# Shaping a minibinder to a tRNA-modifying enzyme

The surface covered by this binder combined a hydrophobic stretch of strand with exposed loops and the faces of several helices, some of them carrying charged side chains. It belonged to a tRNA-uridine aminocarboxypropyltransferase from Gammaproteobacteria. The 74-residue minibinder laid its second helix across this surface and rested its C-terminal loop nearby.

Target sequence: MRIHNVHRLAIQRLADSTKPFKARGGRLIRCDYCMLGKQFCICEHQPLVKSTAGFMLVMFDYEMIKPSNTGRLIADVIEDTFAYQWSRTEPNQEMIDIINQDCWQPFIIFPEEYVVERERVQTGPLIIESGKRPLYILLDGSWREAKKMFKKSPWLEDIPVISFDPDVVSQYQIRKAAKDNQLATAEVASLVLGHHGEALNADILGCWFDVFRERYLAGTKQLNVGVDAALKRLQTLTV

Starting binder: QSPEELFEIQDKMSSFQAWFMLKQMNPEDRKIFIKFLDSDDPDDLSPSELATIKFILNFFFGFFGDDFDDFFLQ

Predicted structure:
Amino acid sequence: MRIHNVHRLAIQRLADSTKPFKARGGRLIRCDYCMLGKQFCICEHQPLVKSTAGFMLVMFDYEMIKPSNTGRLIADVIEDTFAYQWSRTEPNQEMIDIINQDCWQPFIIFPEEYVVERERVQTGPLIIESGKRPLYILLDGSWREAKKMFKKSPWLEDIPVISFDPDVVSQYQIRKAAKDNQLATAEVASLVLGHHGEALNADILGCWFDVFRERYLAGTKQLNVGVDAALKRLQTLTV
Amino acid sequence: QSPEELFEIQDKMSSFQAWFMLKQMNPEDRKIFIKFLDSDDPDDLSPSELATIKFILNFFFGFFGDDFDDFFLQ
């Protein structure tokens, strides 16, 4: 299992806390990395893909230590995944330096309903400049938290926004193995990869989310139905 | 079922989840739901607006006051 930036951020956030974090299922003994109950740990099955994409997770307050967070799953699969806790007044300079590196072409994945400057929203195919790679920035938090991060981060102001056509989201929901009327952060990243032409990597990340979801539900509801169905599917997608 | 419980669900709902739900609403319900998403105080919403929010959340998540947190992935 590869240790990545979301793992390191979570360890740091816990070390900085003056109070114990209390999660759902409060007495459950959890894996320090995937945060599933230890008997449901998936870390030995972690896939890694070669992708042209990078991801930047800007995480509100406790997001990186929540057992239910799925942004961590992006970092499991995509090697060039960066993660930082958001600060309104003291943004991390390393984060800003990465966003501004010449090798990256940043895009914010964000609901278009809150974008005042409509020109900023990309609606067609992504055009990546020669010599650059896309860096997809995700503001990981609740609606109000993500809106605050978007509005109160001057270092984001000139970065174009990607939002999804409703038809793309609807087609994804038709194809889901578990039709549950929900859309997690990891699923958004899978859609972004598919839209950018990395169909196999999108399938692997989507399947990795399904593996996590099966084990997460098994741990919280003590369900036994199809515990490893997604894991078997993942093994057929990877070498 | 209380207004406080609705706002607990709001806090657990990621921006992407909220966005996905908004895309499936008629324009009238969408306006009410955006008002809810932008608020941190139940008193900002009328009783009829709160009833609409309750109906919408039940449609997407299937219950209130049960194990509503157990199935949330963010």

All structures and binding effects described here were computed, and none was measured. Each mutant was made from the working design, the best one up to that point, and compared with it. Swapped residues always belong to the binder, and the partners they touch belong to the target.

## Helix 2 and its flanking contacts

The first mutant was Q10L + F20Y + L73I. Gln10 had hydrogen-bonded to Arg144, Phe20 had lain against Val169, Gln173 and residues 181–183, and Leu73 had nestled among Ser68, Phe209, Phe212, Arg213 and Tyr216. Predicted binding was weaker. Leu10 could only lean on Arg144, Tyr20 kept every partner but Gln182, and Ile73 lost Ser68 and Phe212. The missing hydrogen bond and a poorer fit of the β-branched isoleucine were both plausible costs.

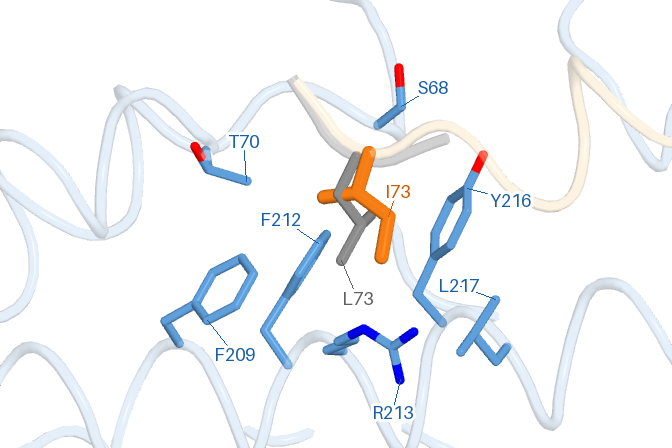
L73I near target Ser68, Phe209, Phe212 and Tyr216, with the old side chain gray, the new one orange and target residues blue. In every panel, a dashed line is a polar contact in that particular model; only those that persist from model to model count as bonds in the text.

S15I + S39Y changed two serines whose backbones had hydrogen-bonded to the target, Ser15 in helix 2 to Gly141 and Ser39 in a loop to Arg144. Predicted binding stayed about the same, so the starting design was kept. Ile15 gained nonpolar contact with Phe110, Pro111, Trp143 and Ala146, while Tyr39 only grazed Arg144. New packing and new backbone bonds elsewhere may have offset the loss of both original bonds and of salt bridges to Arg144 and Glu112.

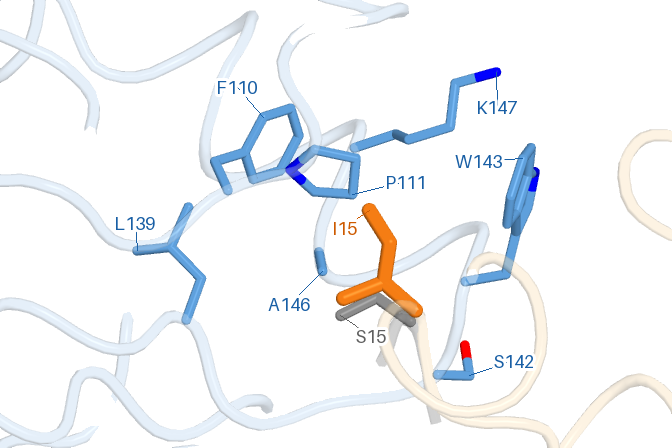
S15I beside target Phe110, Pro111, Trp143 and Ala146.

W19M + F20Y altered neighboring rings on helix 2, where Trp19 had covered Pro111, Ser163 and Phe164, and Phe20 the patch around Val169. The model predicted essentially unchanged binding, and neither swap was adopted. Met19 kept those partners and also reached Ile109 and Phe110, while Tyr20 preserved the contacts of phenylalanine. A flexible hydrophobic chain could apparently stand in for the indole.

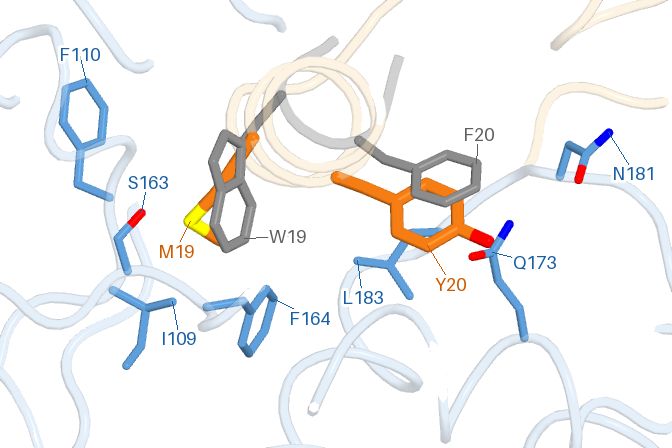
W19M and F20Y among target Ile109, Phe110, Phe164, Gln173 and Leu183.

In A18L + K23N + D70E, the swaps replaced an alanine resting on Trp143, a lysine paired with Glu112 and Glu113, and a loop aspartate that skimmed Tyr216, Leu217 and Thr220. This mutant had weaker predicted binding. Leu18 still met Trp143 and Glu70 lay against Thr220, but Asn23 touched only Pro166. A short, neutral amide cannot form salt bridges, which probably contributed to the decline.

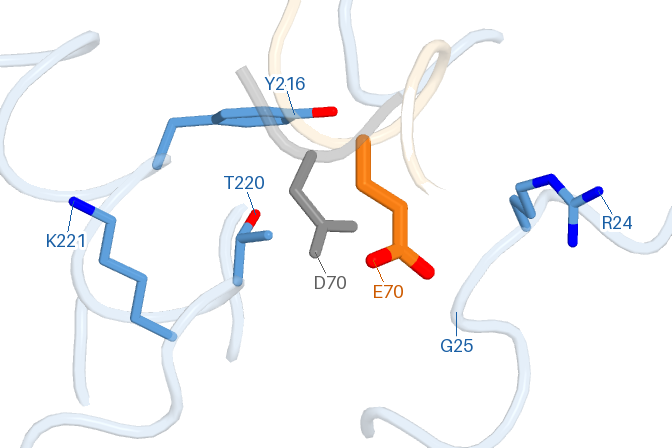
D70E near target Tyr216, Thr220 and Lys221.

Q17R + D70L changed the same peripheral aspartate along with Gln17, which had hydrogen-bonded to the backbone of Asn181 and Leu183 and rested on Gln182. Predicted binding became much weaker. Arg17 kept the Gln182 contact but neither bond, the binder's Phe20 lost its hold on Asn181 and Gln182, and Leu70 made little contact. The glutamine amide, able both to donate and to accept hydrogen bonds, seemed better matched to this target loop than the longer arginine.

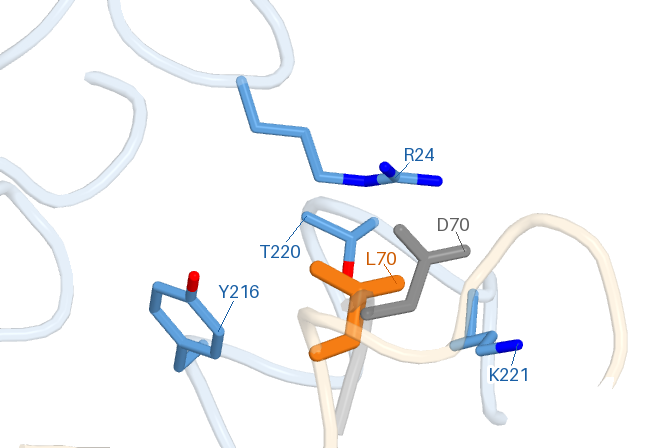
D70L near target Arg24, Tyr216 and Thr220.

## The patches around target Trp143 and Val169

L22K + D38F + F61I involved three binder helices. Leu22 had leaned on Trp143, Asp38 had bonded to Trp143 and paired with Lys147, and Phe61 had touched Gln182. The result was far weaker predicted binding. No reliable pose emerged, so new contacts could not be read. Putting a charge at a hydrophobic contact while removing one from a salt bridge may have spoiled both.

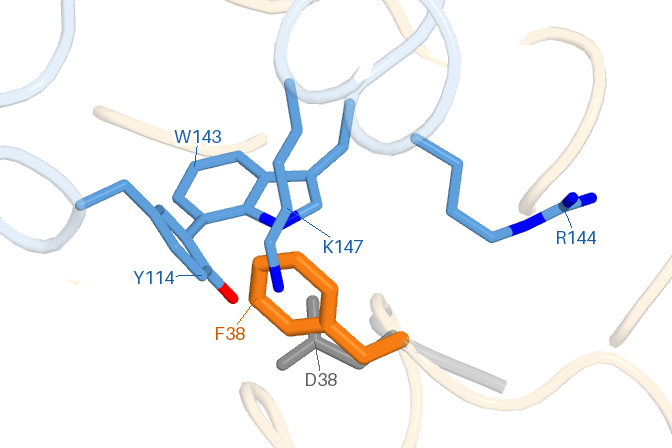
D38F, laid onto the earlier design's pose, near target Trp143, Arg144 and Lys147.

M13K + F20D + D38E exchanged a loop methionine that brushed Ser142 and Trp143, the ring beside Val169, and the aspartate paired with Lys147. Predicted binding again was much weaker, and the model could not place the binder with confidence. Aspartate at position 20 was a likely culprit, since a small charged group would poorly cover Val169 and Leu183.

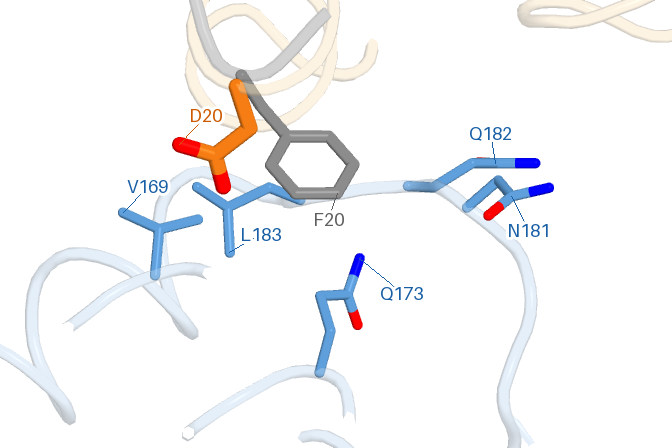
F20D, laid onto the earlier design's pose, near target Val169, Gln173 and Leu183.

F16L + Q17F acted on adjacent residues of helix 2. Phe16 had sat among Ile109, Leu138, Thr185 and Val188, and Gln17 had bonded to the loop around Gln182. Much weaker binding was predicted, with no dependable arrangement of the complex. Leucine may have underfilled the hydrophobic pocket, and a phenyl ring could not have replaced the hydrogen bonds of glutamine.

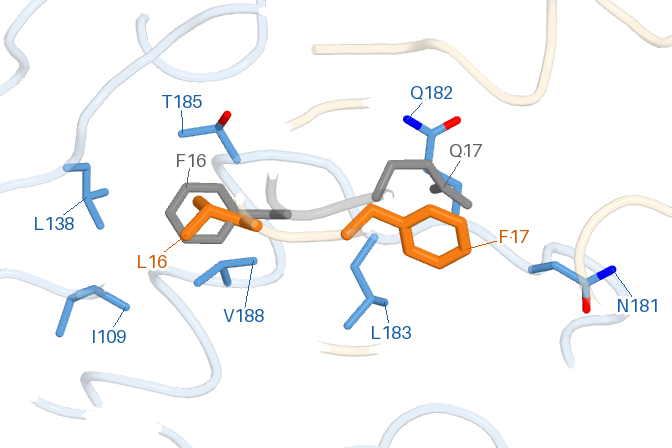
F16L and Q17F with target Ile109, Leu138, Asn181, Leu183 and Val188.

M13R + F20K put positive charges in place of the methionine at the edge of Trp143 and the phenylalanine over Val169 and Leu183. This pair also made predicted binding far weaker and left the pose uncertain. Together with the aspartate mutant, it suggested that position 20 disliked either charge, although position 13 had changed both times.

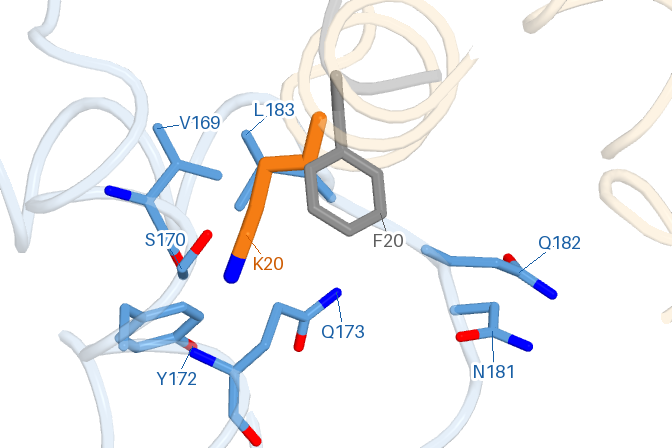
F20K, laid onto the earlier design's pose, near target Val169, Tyr172, Gln173 and Leu183.

## Hydrophobic contacts across the site

M13L + W19F + L73F exchanged one hydrophobic residue for another at three places: beside Trp143, over Pro111 and Phe164, and against Phe209, Phe212 and Tyr216. Predicted binding was much weaker. Yet Leu13 made a backbone hydrogen bond with Trp143, Phe19 kept the partners of tryptophan, and Phe73 added Thr70 and Leu217. The binder lost a bond to Gly141 and some contact with Trp143, but so had W19M + F20Y without penalty. The contacts therefore did not explain this result.

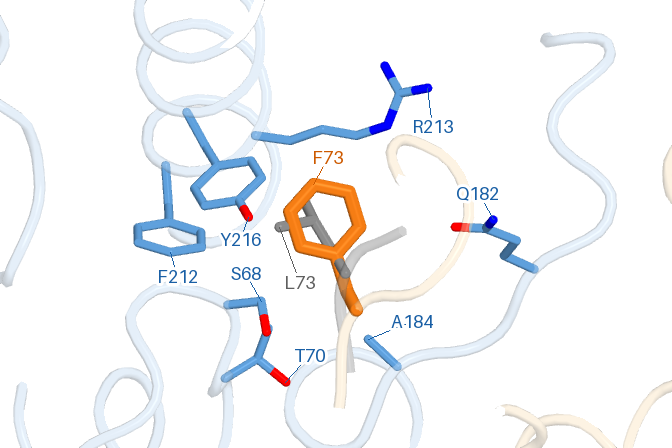
L73F among target Ser68, Thr70, Phe212, Arg213 and Tyr216.

W19Q + F61H + D69Q replaced the tryptophan over Pro111 and Phe164, the phenylalanine on Gln182, and a loop aspartate in faint contact with Arg24 and Tyr216. The model returned far weaker binding and no trustworthy pose. Glutamine is similar in length to the tolerated methionine, so its polarity may have been a problem on this largely nonpolar patch.

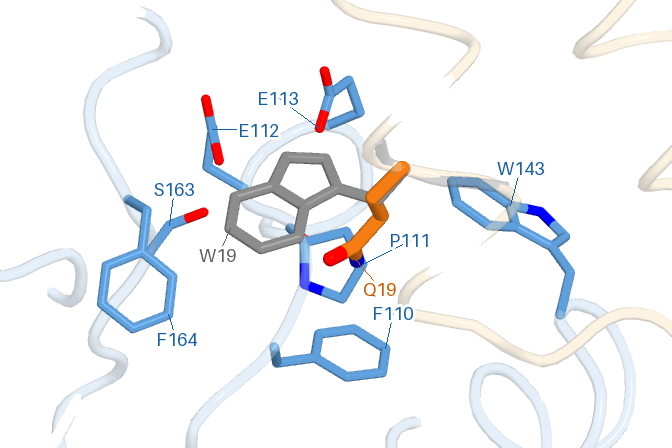
W19Q, laid onto the earlier design's pose, near target Pro111, Ser163 and Phe164.

Next came D11Q + L37E + F59I. Asp11 in helix 1 had formed a salt bridge with Arg144, Leu37 in helix 3 had lain on Trp143, and Phe59 in helix 4 had scarcely reached Asn181. Predicted binding was much weaker, and the binder's position was unresolved. A carboxylate against the indole of Trp143 was probably unfavorable, though the neutralized Asp11 or a disturbed binder fold could also have contributed.

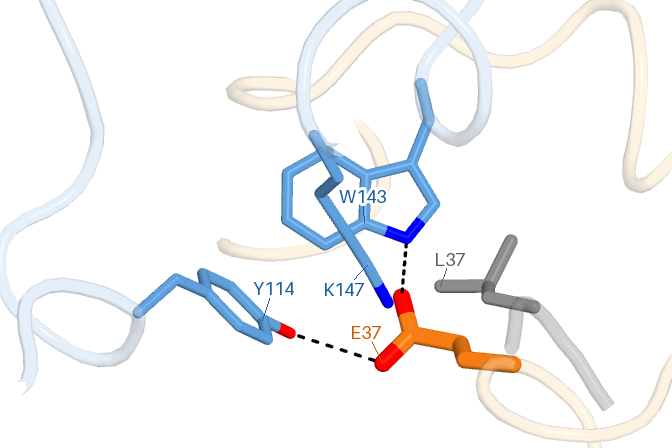
L37E beside target Tyr114, Trp143 and Lys147.

A18L + F20M enlarged the small residue facing Trp143 and put a flexible chain in place of the ring on the Val169 patch. For this mutant, far weaker binding was computed, without a convincing pose. Leu18 had appeared earlier in a milder decline with the complex intact, which hinted that position 20 needed a flat ring as well as hydrophobicity.

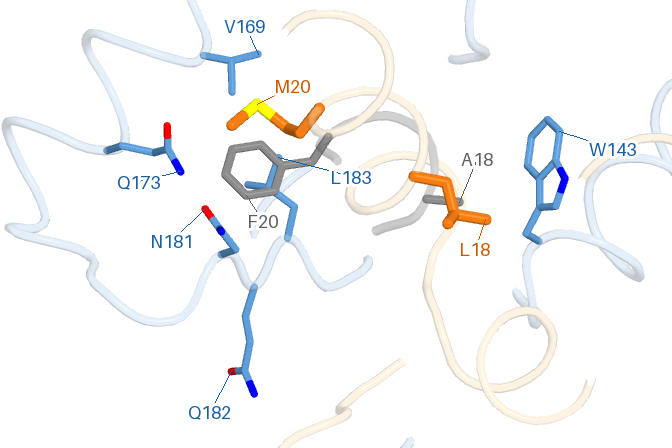
A18L and F20M with target Trp143, Val169, Gln173 and Leu183.

F16Y + F20Y + D69E added hydroxyl groups to the rings in the Ile109 pocket and on the Val169 patch, and lengthened the aspartate near Arg24 and Tyr216. Predicted binding was stronger, and this mutant became the working design. Tyr16 stayed against Ile109, Leu138 and Val188 while hydrogen-bonding to the backbone of Ile109 and Leu139. Tyr20 kept the old contacts, and Glu69 had no lasting partner. Tyr16 was the likeliest source of the gain, because its hydroxyl could satisfy backbone groups in an otherwise greasy pocket, but it was never tested alone.

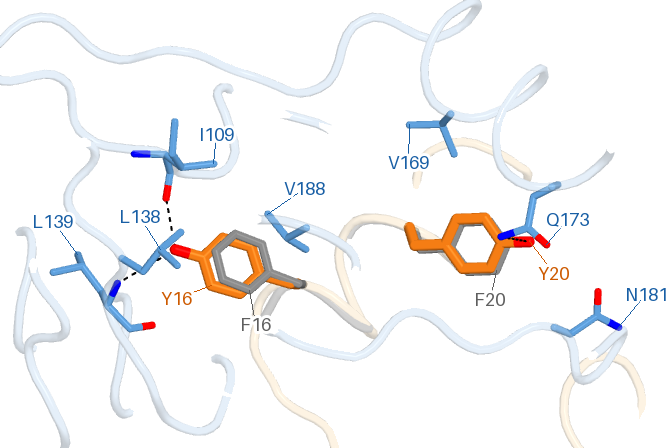
F16Y and F20Y among target Ile109, Leu138, Leu139, Val169 and Gln173.

## Charged contacts and the C-terminal loop

D38S + D67Y removed two acids from the new working design. Asp38 had hydrogen-bonded to Tyr114 and Trp143 and paired with Lys147, while the loop residue Asp67 had paired with Lys221. Predicted binding was far weaker, with no settled pose. Neither replacement could balance a lysine's charge, so giving up both salt bridges was a reasonable explanation.

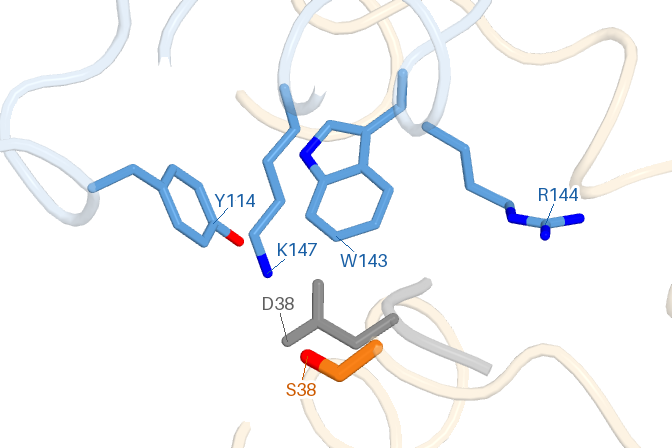
D38S near target Tyr114, Trp143 and Lys147.

F64Y + Q74R changed a helix 4 residue with no consistent target contact and the terminal glutamine, which had rested on Ser68 and bonded through its backbone to Ser68 and Thr185. Stronger binding was predicted, and both swaps entered the working design. Arg74 kept those bonds, added a backbone bond to Thr70, and formed salt bridges with Glu63 and Glu145. The two acids apparently outweighed repulsion from nearby Lys66. Tyr64 only brushed Asp180 and Gln182, making arginine the more probable contributor.

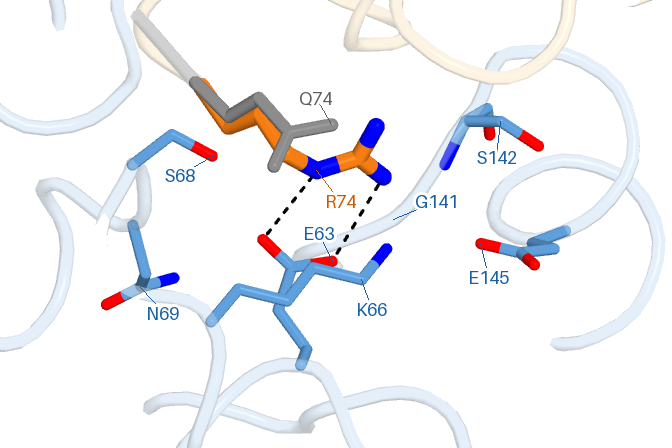
Q74R among target Glu63, Lys66, Ser68 and Glu145.

D11E + S14G + D70E altered the aspartate paired with Arg144, a loop serine that skimmed residues 141–143 and Leu183, and the aspartate near Tyr216 and Thr220. Predicted binding was weaker, so the working design was retained. Glu11 no longer formed the salt bridge, and Gly14 and Glu70 made only marginal contact. The extra methylene may have misplaced the charge at position 11, while glycine may have loosened the approach to helix 2.

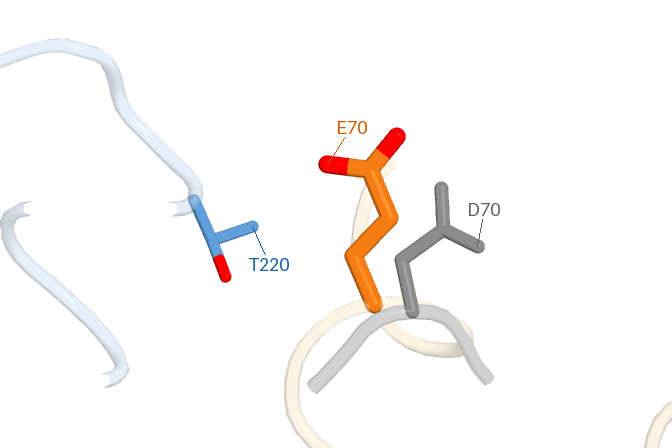
D70E beside target Thr220.

## What the target favored

The best design carried F16Y + F20Y + F64Y + D69E + Q74R. It had a confidently modeled interface and stronger predicted binding than the starting binder.

Final binder: QSPEELFEIQDKMSSYQAWYMLKQMNPEDRKIFIKFLDSDDPDDLSPSELATIKFILNFFFGFYGDDFEDFFLR

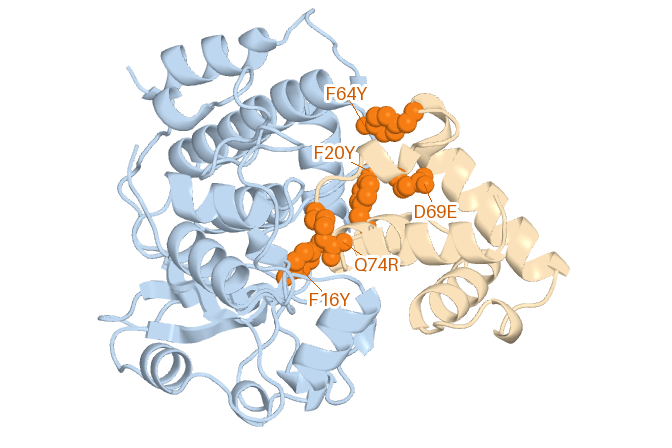
The whole final complex, with the target pale blue, the binder pale orange and the side chains that differ from the start as orange spheres.

The predictions favored an interface built on binder helix 2. Position 16 suited a tyrosine that filled the Ile109 pocket and bonded to target backbone, and position 17 a glutamine able to bond to the loop around Gln182. Position 19 accepted tryptophan or methionine, and position 20 phenylalanine or tyrosine. Ala18, Leu22 and Leu37 supplied nonpolar cover for the target's Trp143.

Around this core, the preferred designs matched the target's charges, with Asp11 facing Arg144, Asp38 facing Lys147, Lys23 facing Glu112 and Glu113, and Arg74 facing Glu63 and Glu145. In the C-terminal loop, leucine at position 73 fared better than isoleucine or phenylalanine. The predictions argued against charges on the hydrophobic patches, the loss of either ring at positions 16 and 20, and changes to the length or charge of the salt-bridging acids. Because every mutant combined several swaps, these preferences remained inferences about individual positions.